# Editing a nanobody against a LytTR-type domain protein

The target was an HTH LytTR-type domain-containing protein from Eubacteriales.

Target sequence: MKSIEENNAPYISIMHQRCPLRVYLSTILYAETFKNAVYIHTDAGVFKTYITFEKFCESLCDLRFIGCYKGCVVNMDRVSKIHGDDFLMDNGERVQIRKRGGTKVKKSFLQYVLLKQVYLENKIS

Starting nanobody, numbered sequentially along its chain: QVQLQESGGGLVQPGGSLRLSCAASGSDFSNYYMGWYRQPPGKQREWVATILDDGGTLYADSVKGRFAISRDNAKNTVYLQMNDLKPEDTAVYYCNALRNNRFSWGQGTQVTVSS

In silico complex, binder last:
Amino acid sequence: MKSIEENNAPYISIMHQRCPLRVYLSTILYAETFKNAVYIHTDAGVFKTYITFEKFCESLCDLRFIGCYKGCVVNMDRVSKIHGDDFLMDNGERVQIRKRGGTKVKKSFLQYVLLKQVYLENKIS
Amino acid sequence: QVQLQESGGGLVQPGGSLRLSCAASGSDFSNYYMGWYRQPPGKQREWVATILDDGGTLYADSVKGRFAISRDNAKNTVYLQMNDLKPEDTAVYYCNALRNNRFSWGQGTQVTVSS
């Protein structure tokens, strides 16, 4: 994994086990809601925080995240590939893509990868 | 690194058909996504179609119902069947492959739809 960019690396602040915690966006693989809590799956493990999914998504405010089904977002920078109706994450986990409207999610991922490559090529050249 | 070569472009009248082919060199072709993009004169390259490693297909709205992407893993080849061609389909068509989150591109083949 690449190091977190210096003092401007984007993060969110959550309350986990009554302690404030900074979670850097680059470390998030995906997050999903269950029983009034958001479970944030990261390189360092799963952090549970009591927040509505809507408020959680507002705090992310970053184009790398896309809703893959109701109550779940994935970090497209952490997706290795689409396999069937799943995102295969770079840590080996699988995250389901919703059946209804799933083609739109897949198209968005492919465009995200291309746009990122074009941006990086223009910045290097 | 996969190398890609397109063929099958040419001049066709409106309403006509063409079939583009793209031969890929390299290993593990069956595990990667193949696609077609096009660059109309004076415009930026735009996505046309993608076929996933499992055979699933995705199309741009402008070509859906007229174009069909397919693959033959035994021949390391992807195809684009283009039907009911319109002058707006005039472009250089590029084959691409997505490997390890990086696109590789062919050299392009010209398709011209004109009366």

All structures and outcomes here were computed by a model, not measured in an assay.

## 1. F103I

In the binder's CDR3, F103 packed against target V113, L114 and Q117, and its backbone hydrogen-bonded to Q117. The F103I form was predicted to grip the target less tightly than the starting design, which remained the reference, the best design so far. No reliable pose emerged, though isoleucine's branch near the backbone may have suited the loop poorly.

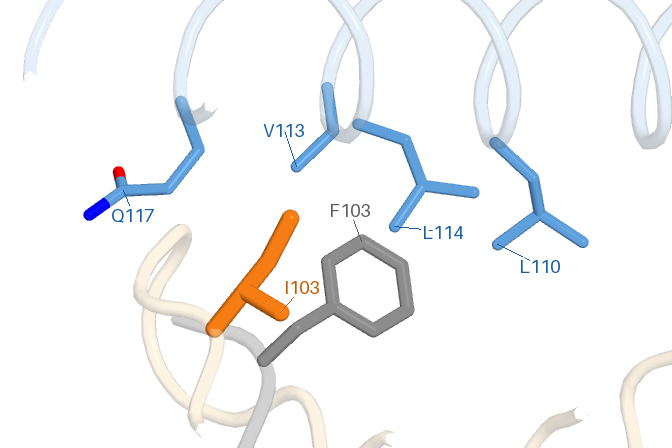
F103I beside target L110, V113, L114 and Q117, with the old side chain gray, the new one orange and target residues blue. Dashes in these pictures mark polar contacts in a single prediction; the text counts only contacts that most of the models share.

## 2. L58K

CDR2 residue L58 rested on target T103 and K106. According to the model, L58K likely diminished binding greatly, and it was dropped. The candidate could not be placed confidently, but a positive charge near target K106 and K107 would plausibly be repelled.

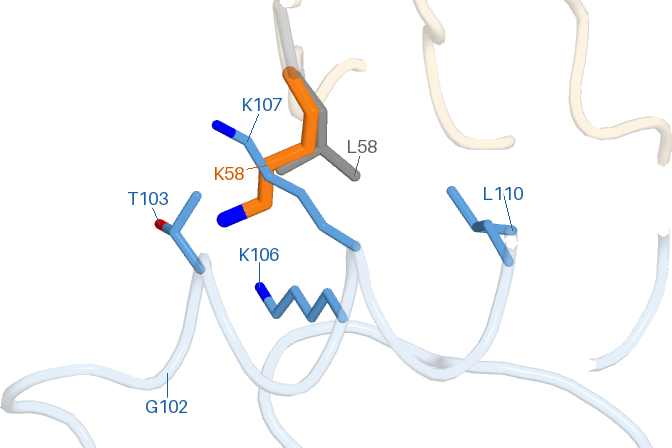
L58K laid onto the earlier pose, near target T103, K106, K107 and L110.

## 3. T50L

T50, also in CDR2, lay against target L110. With T50L, the candidate was predicted to be a far looser binder than the reference and was discarded. Its pose was uncertain; leucine may have been too bulky for the space threonine filled.

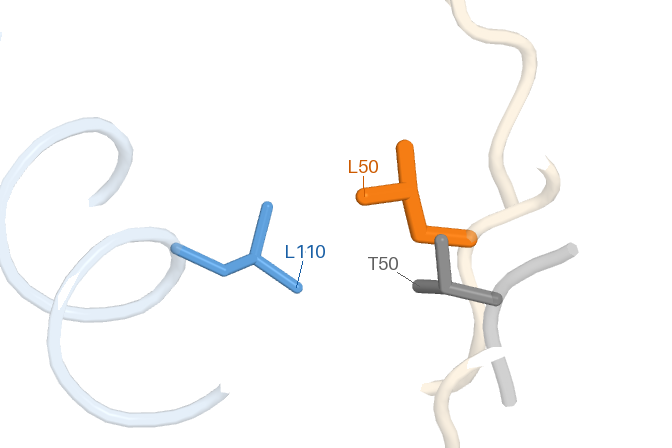
T50L next to target L110.

## 4. N101W

N101 in CDR3 made a hydrogen bond to the backbone of target V79. Predicted binding moved upward after N101W, and this candidate became the reference. Tryptophan kept the bond and also packed against target M76, D77, F109, Y112, V113 and K116. Its large ring probably helped by covering surface that asparagine could not reach.

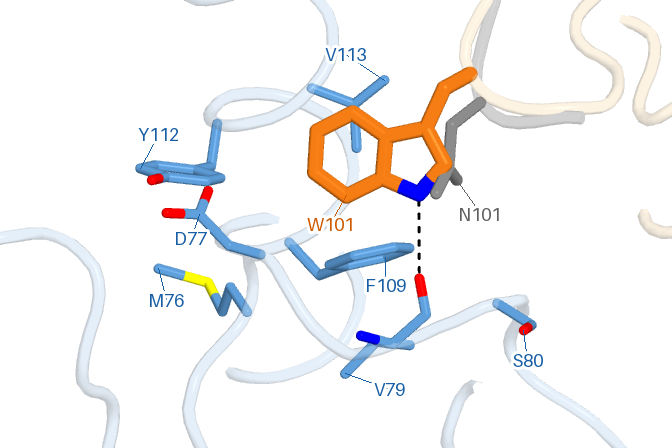
N101W among target M76, D77, V79, F109, Y112 and V113.

## 5. Y33D

In CDR1, Y33 hydrogen-bonded to the backbone of target I82 and touched target L110. The predicted affinity with Y33D trailed that of the reference, which stayed in place. Aspartate kept the bond but lost L110, and binder W101 lost target F109. These hydrophobic losses apparently outweighed new contacts made by binder W47, D53 and Y59.

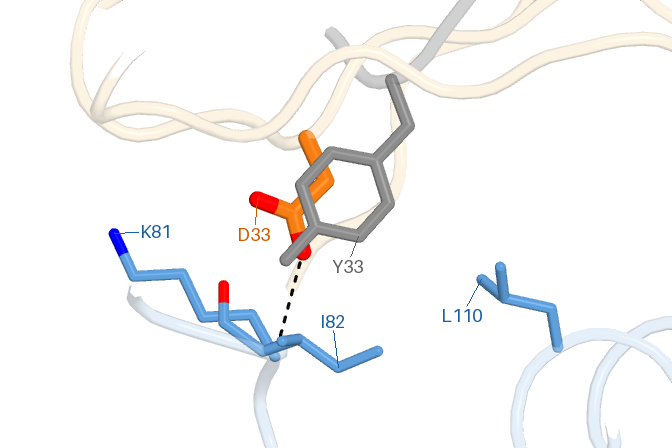
Y33D with target K81, I82 and L110.

## 6. Y33S+D53R+D54G

Binder Y33 contacted target I82 and L110, while in CDR2, D53 formed a salt bridge with target K81 and D54 bonded to the target G84 backbone. The Y33S+D53R+D54G form was modelled as gripping far less tightly and was set aside. No dependable pose was found. Placing arginine opposite K81 may have hurt, but the edits could not be judged separately.

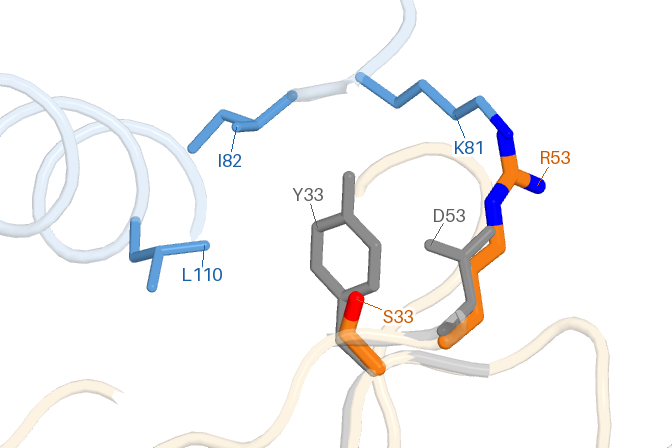
Y33S and D53R laid onto the earlier pose, near target K81, I82 and L110.

## 7. L98V

L98 in CDR3 only grazed target L110 and V113. The model indicated that L98V likely weakened binding sharply, so leucine stayed. Valine brushed V113 alone, and binder framework residue W105 lost its packing on target L114. Such small changes hardly explained the drop, although leucine may have supported neighbouring side chains.

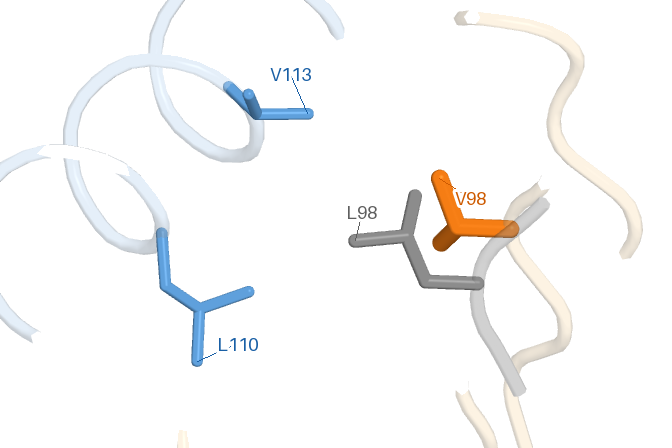
L98V near target L110 and V113.

## 8. R102S

CDR3 residue R102 made only glancing contact with target Q117. The R102S candidate was predicted to be about as tight a binder as the reference and was not adopted. Serine had no lasting contact with the target, suggesting that arginine had contributed little there.

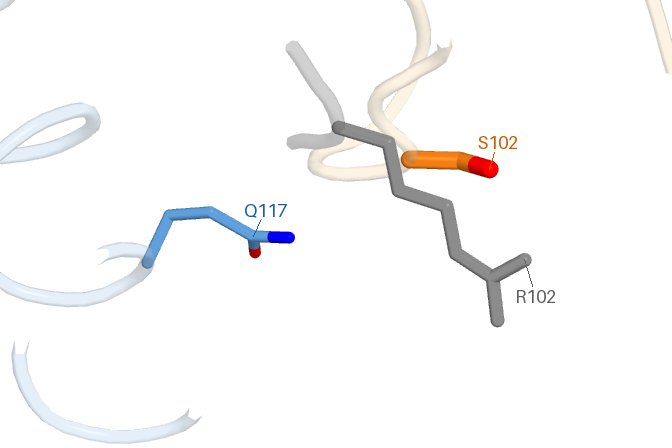
R102S near target Q117.

## 9. F103N

Binder F103 still packed on target V113, L114 and Q117, with a backbone hydrogen bond to Q117. Per the model, binding rose after F103N, giving a new reference that carried N101W+F103N. Asparagine kept the L114 contact and the backbone bond, and added a side-chain hydrogen bond to Q117. Isoleucine could offer no such bond, which may explain the contrast, although it was tried before N101W was present.

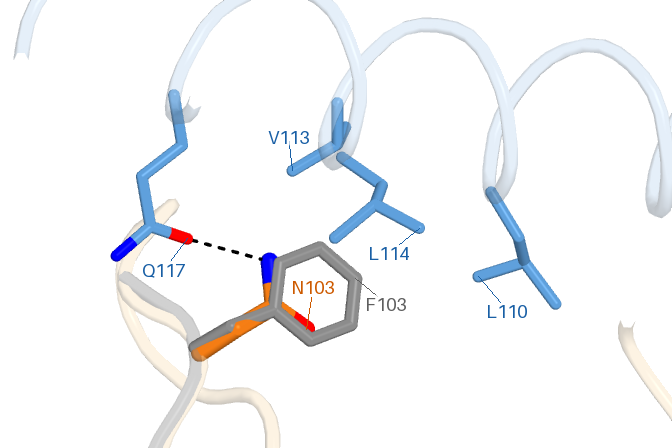
F103N beside target L110, V113, L114 and Q117.

## 10. R99G

R99 in CDR3 had no persistent contact with the target. The computed affinity with R99G fell far below that of the reference, and the candidate was dropped. It had no trustworthy pose, and lost contacts could not account for the result. Glycine may have loosened the loop that presented binder W101.

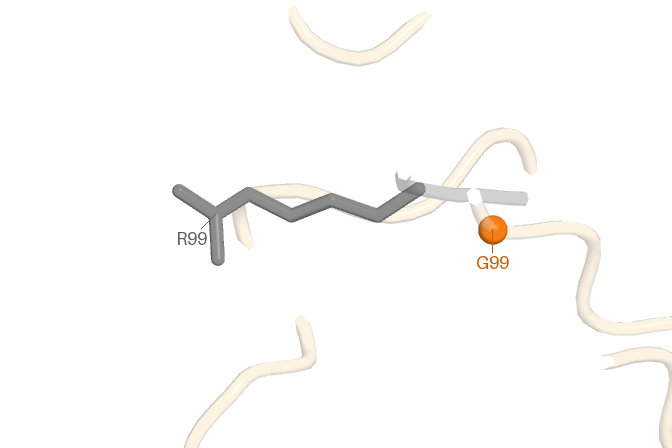
R99G, with no target residue close enough to be drawn.

## 11. Y33D+R99G+W101N

Binder Y33 contacted target I82 and L110, R99 had no steady partner, and W101 bonded to target V79 while covering the patch around F109 and Y112. The Y33D+R99G+W101N form was predicted to grip far more tightly. It became the reference, retaining F103N.

The pose shifted. Binder D33 kept the I82 backbone bond and packed on target K81, G99 lightly touched target S80, and the restored N101 hydrogen-bonded to target S80 and the D90 backbone. Binder N31 gained a bond to target K81, and framework Y37 engaged target L110 and V113. Binder D54, L58 and N103 lost contacts with target G84, T103 and Q117, respectively.

Y33D and R99G had each scored worse alone, with W101 present. The three smaller side chains together probably allowed a different fit, so no single edit could take the credit.

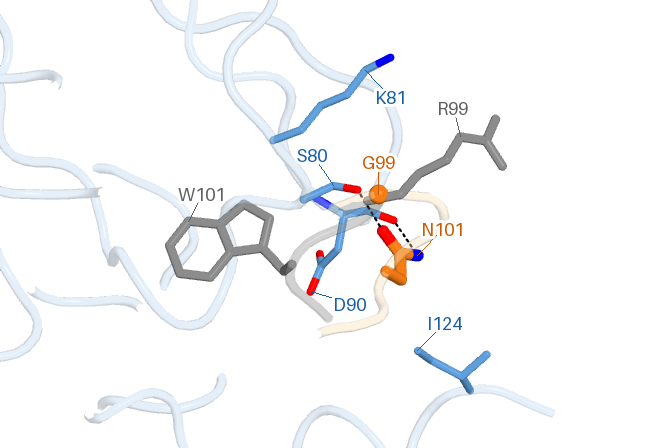
W101N and R99G, with the old binder laid onto the new pose, near target S80, K81, D90 and I124.

## 12. N31D+D53Y+N103A

The backbone of N31 in CDR1 bonded to target K81. Binder D53 had a salt bridge to K81 and a hydrogen bond to target H83, and binder N103 now bonded to the target V113 backbone. By the model's account, N31D+D53Y+N103A likely reduced binding greatly, leaving the reference unchanged.

D31 kept its bond and Y53 still engaged H83, but the salt bridge and the V113 bond vanished, as did binder N101's bonds to target S80. The combined loss of polar contacts was a plausible cause.

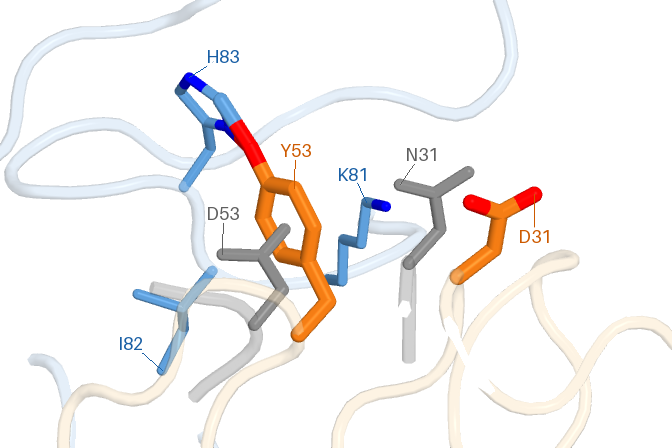
D53Y and N31D beside target K81, I82 and H83.

## 13. N101G

Binder N101 hydrogen-bonded to target S80 and D90 and packed against D90. With N101G, the candidate was expected to bind about as tightly as the reference, which was kept. Glycine merely skimmed target S80, V118 and E121, and binder K64 came near the like-charged target K107. Asparagine's bonds therefore seemed dispensable in this pose.

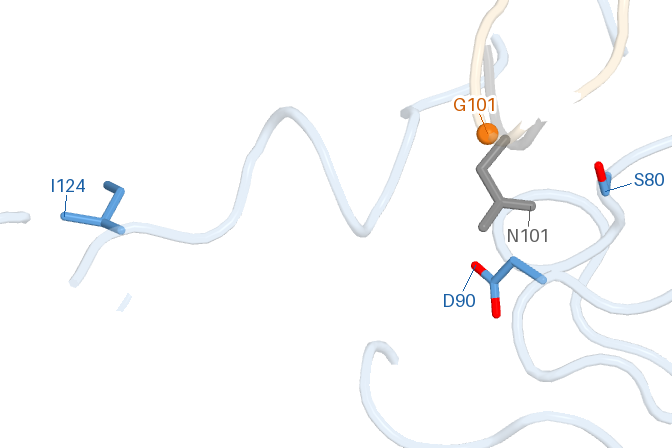
N101G near target S80, D90 and I124.

## 14. L58F

Binder L58 now packed against target K106, K107 and L110. Modelled binding moved neither clearly up nor down after L58F, so leucine was retained. Phenylalanine touched target T103, K106 and L110. Together with the earlier L58K result, this suggested that the site accepted uncharged, hydrophobic groups, which can lie along the carbon stems of lysines.

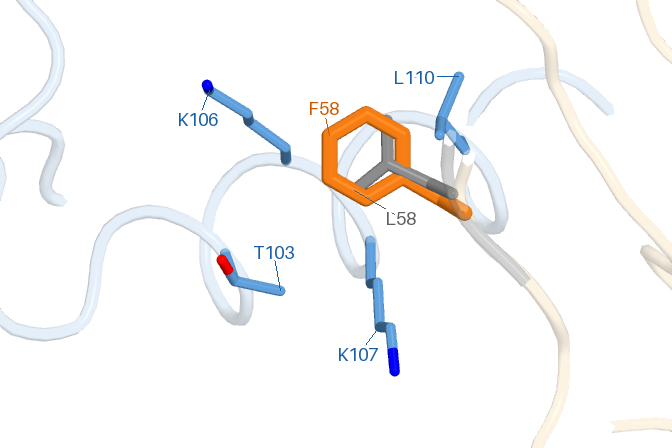
L58F against target T103, K106, K107 and L110.

## 15. G99E+N101S+R102P

In CDR3, G99 and R102 just brushed target S80 and I124, respectively, while N101 bonded to target S80 and D90. The predicted affinity with G99E+N101S+R102P lagged far behind the reference, and the edits were discarded.

E99 gained a salt bridge to target K81 and P102 packed on target Q117, but S101 made no steady contact. Binder Y37 lost target L110 and V113, and binder W47 lost target Q111. A reshaped loop may have disturbed these framework contacts by more than the new ones could repay.

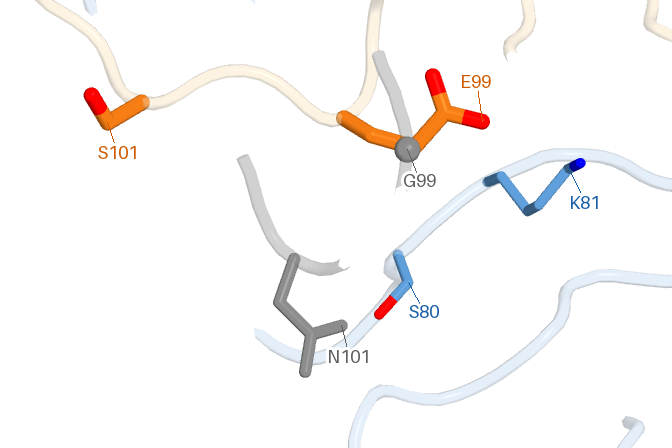
N101S and G99E, with the old binder laid onto the new pose, near target S80 and K81.

## 16. L52H

L52 in CDR2 packed against target I82. The L52H form was predicted to hold the target less tightly and was not kept. Histidine still touched I82, while binder Y37 and W47 adjusted their contacts with target L110 and Q111. The polar ring was probably a poorer partner for isoleucine.

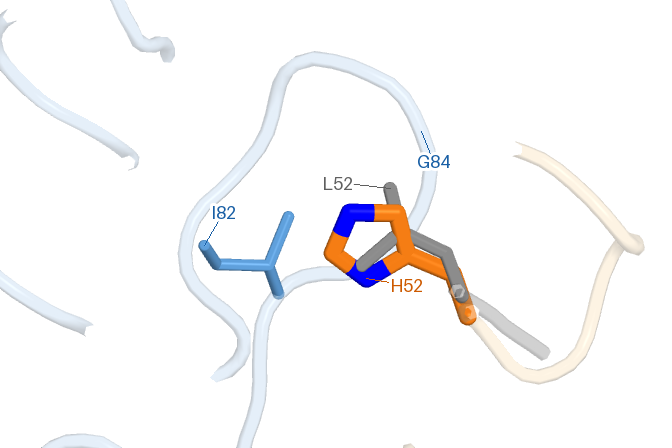
L52H near target I82 and G84.

## 17. N31Y

Binder N31 bonded to target K81 through its backbone. From what the model showed, N31Y likely had little effect on binding, and the reference stood. Tyrosine kept the bond and added packing on K81. Binder G99 gained a backbone bond to target S80 while binder N103 lost its bond to target V113, so the changes may have cancelled.

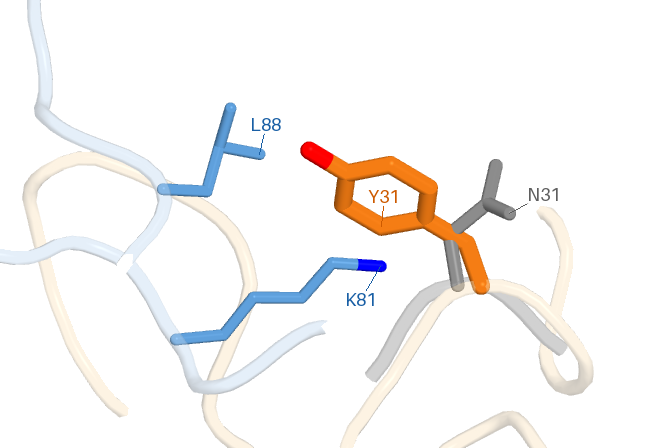
N31Y beside target K81 and L88.

## The best design and what the predictions favored

The best design was candidate 11, which differed from the start by Y33D+R99G+F103N. It had a confidently modelled interface and was predicted to bind far more tightly than the starting nanobody.

Final sequence: QVQLQESGGGLVQPGGSLRLSCAASGSDFSNYDMGWYRQPPGKQREWVATILDDGGTLYADSVKGRFAISRDNAKNTVYLQMNDLKPEDTAVYYCNALGNNRNSWGQGTQVTVSS

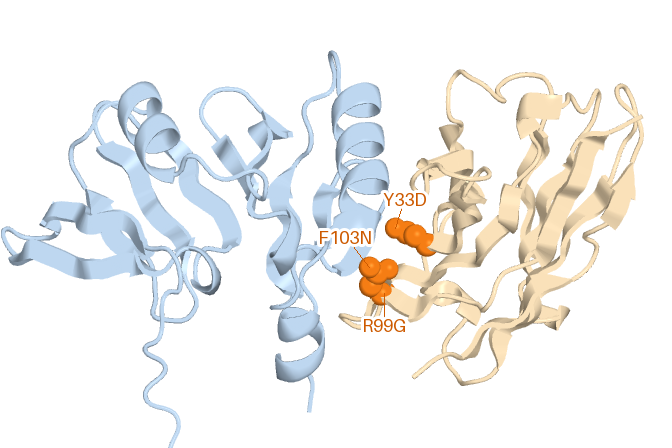
The final complex, with the target pale blue, the binder pale orange and side chains that differ from the start as orange spheres.

The predictions favored hydrophobic cover for the target's helical face around F109, L110, V113 and L114, supplied largely by binder Y37, W47, T50, L58, L98 and W105. Fit mattered, with threonine preferred to leucine at binder position 50 and leucine to valine at 98. Near target K106 and K107, they favored leucine or phenylalanine at binder position 58, alongside a salt bridge from binder D61 to K107.

Along the target strand from S80 to H83, the favored design placed binder D53 against K81 and H83, binder D33 against the I82 backbone, and hydrophobic binder L52 on I82. Asparagine at binder position 103 offered a hydrogen bond at the end of the helical face. Binder positions 31 and 101 tolerated tyrosine and glycine, respectively, in the final pose.

The predictions argued against positive charge facing the target's lysines, a polar ring against target I82, and combined edits that stripped polar or framework contacts. They favored D33 and G99 only in combination, with W101 removed, and disfavored either edit alone beside that tryptophan.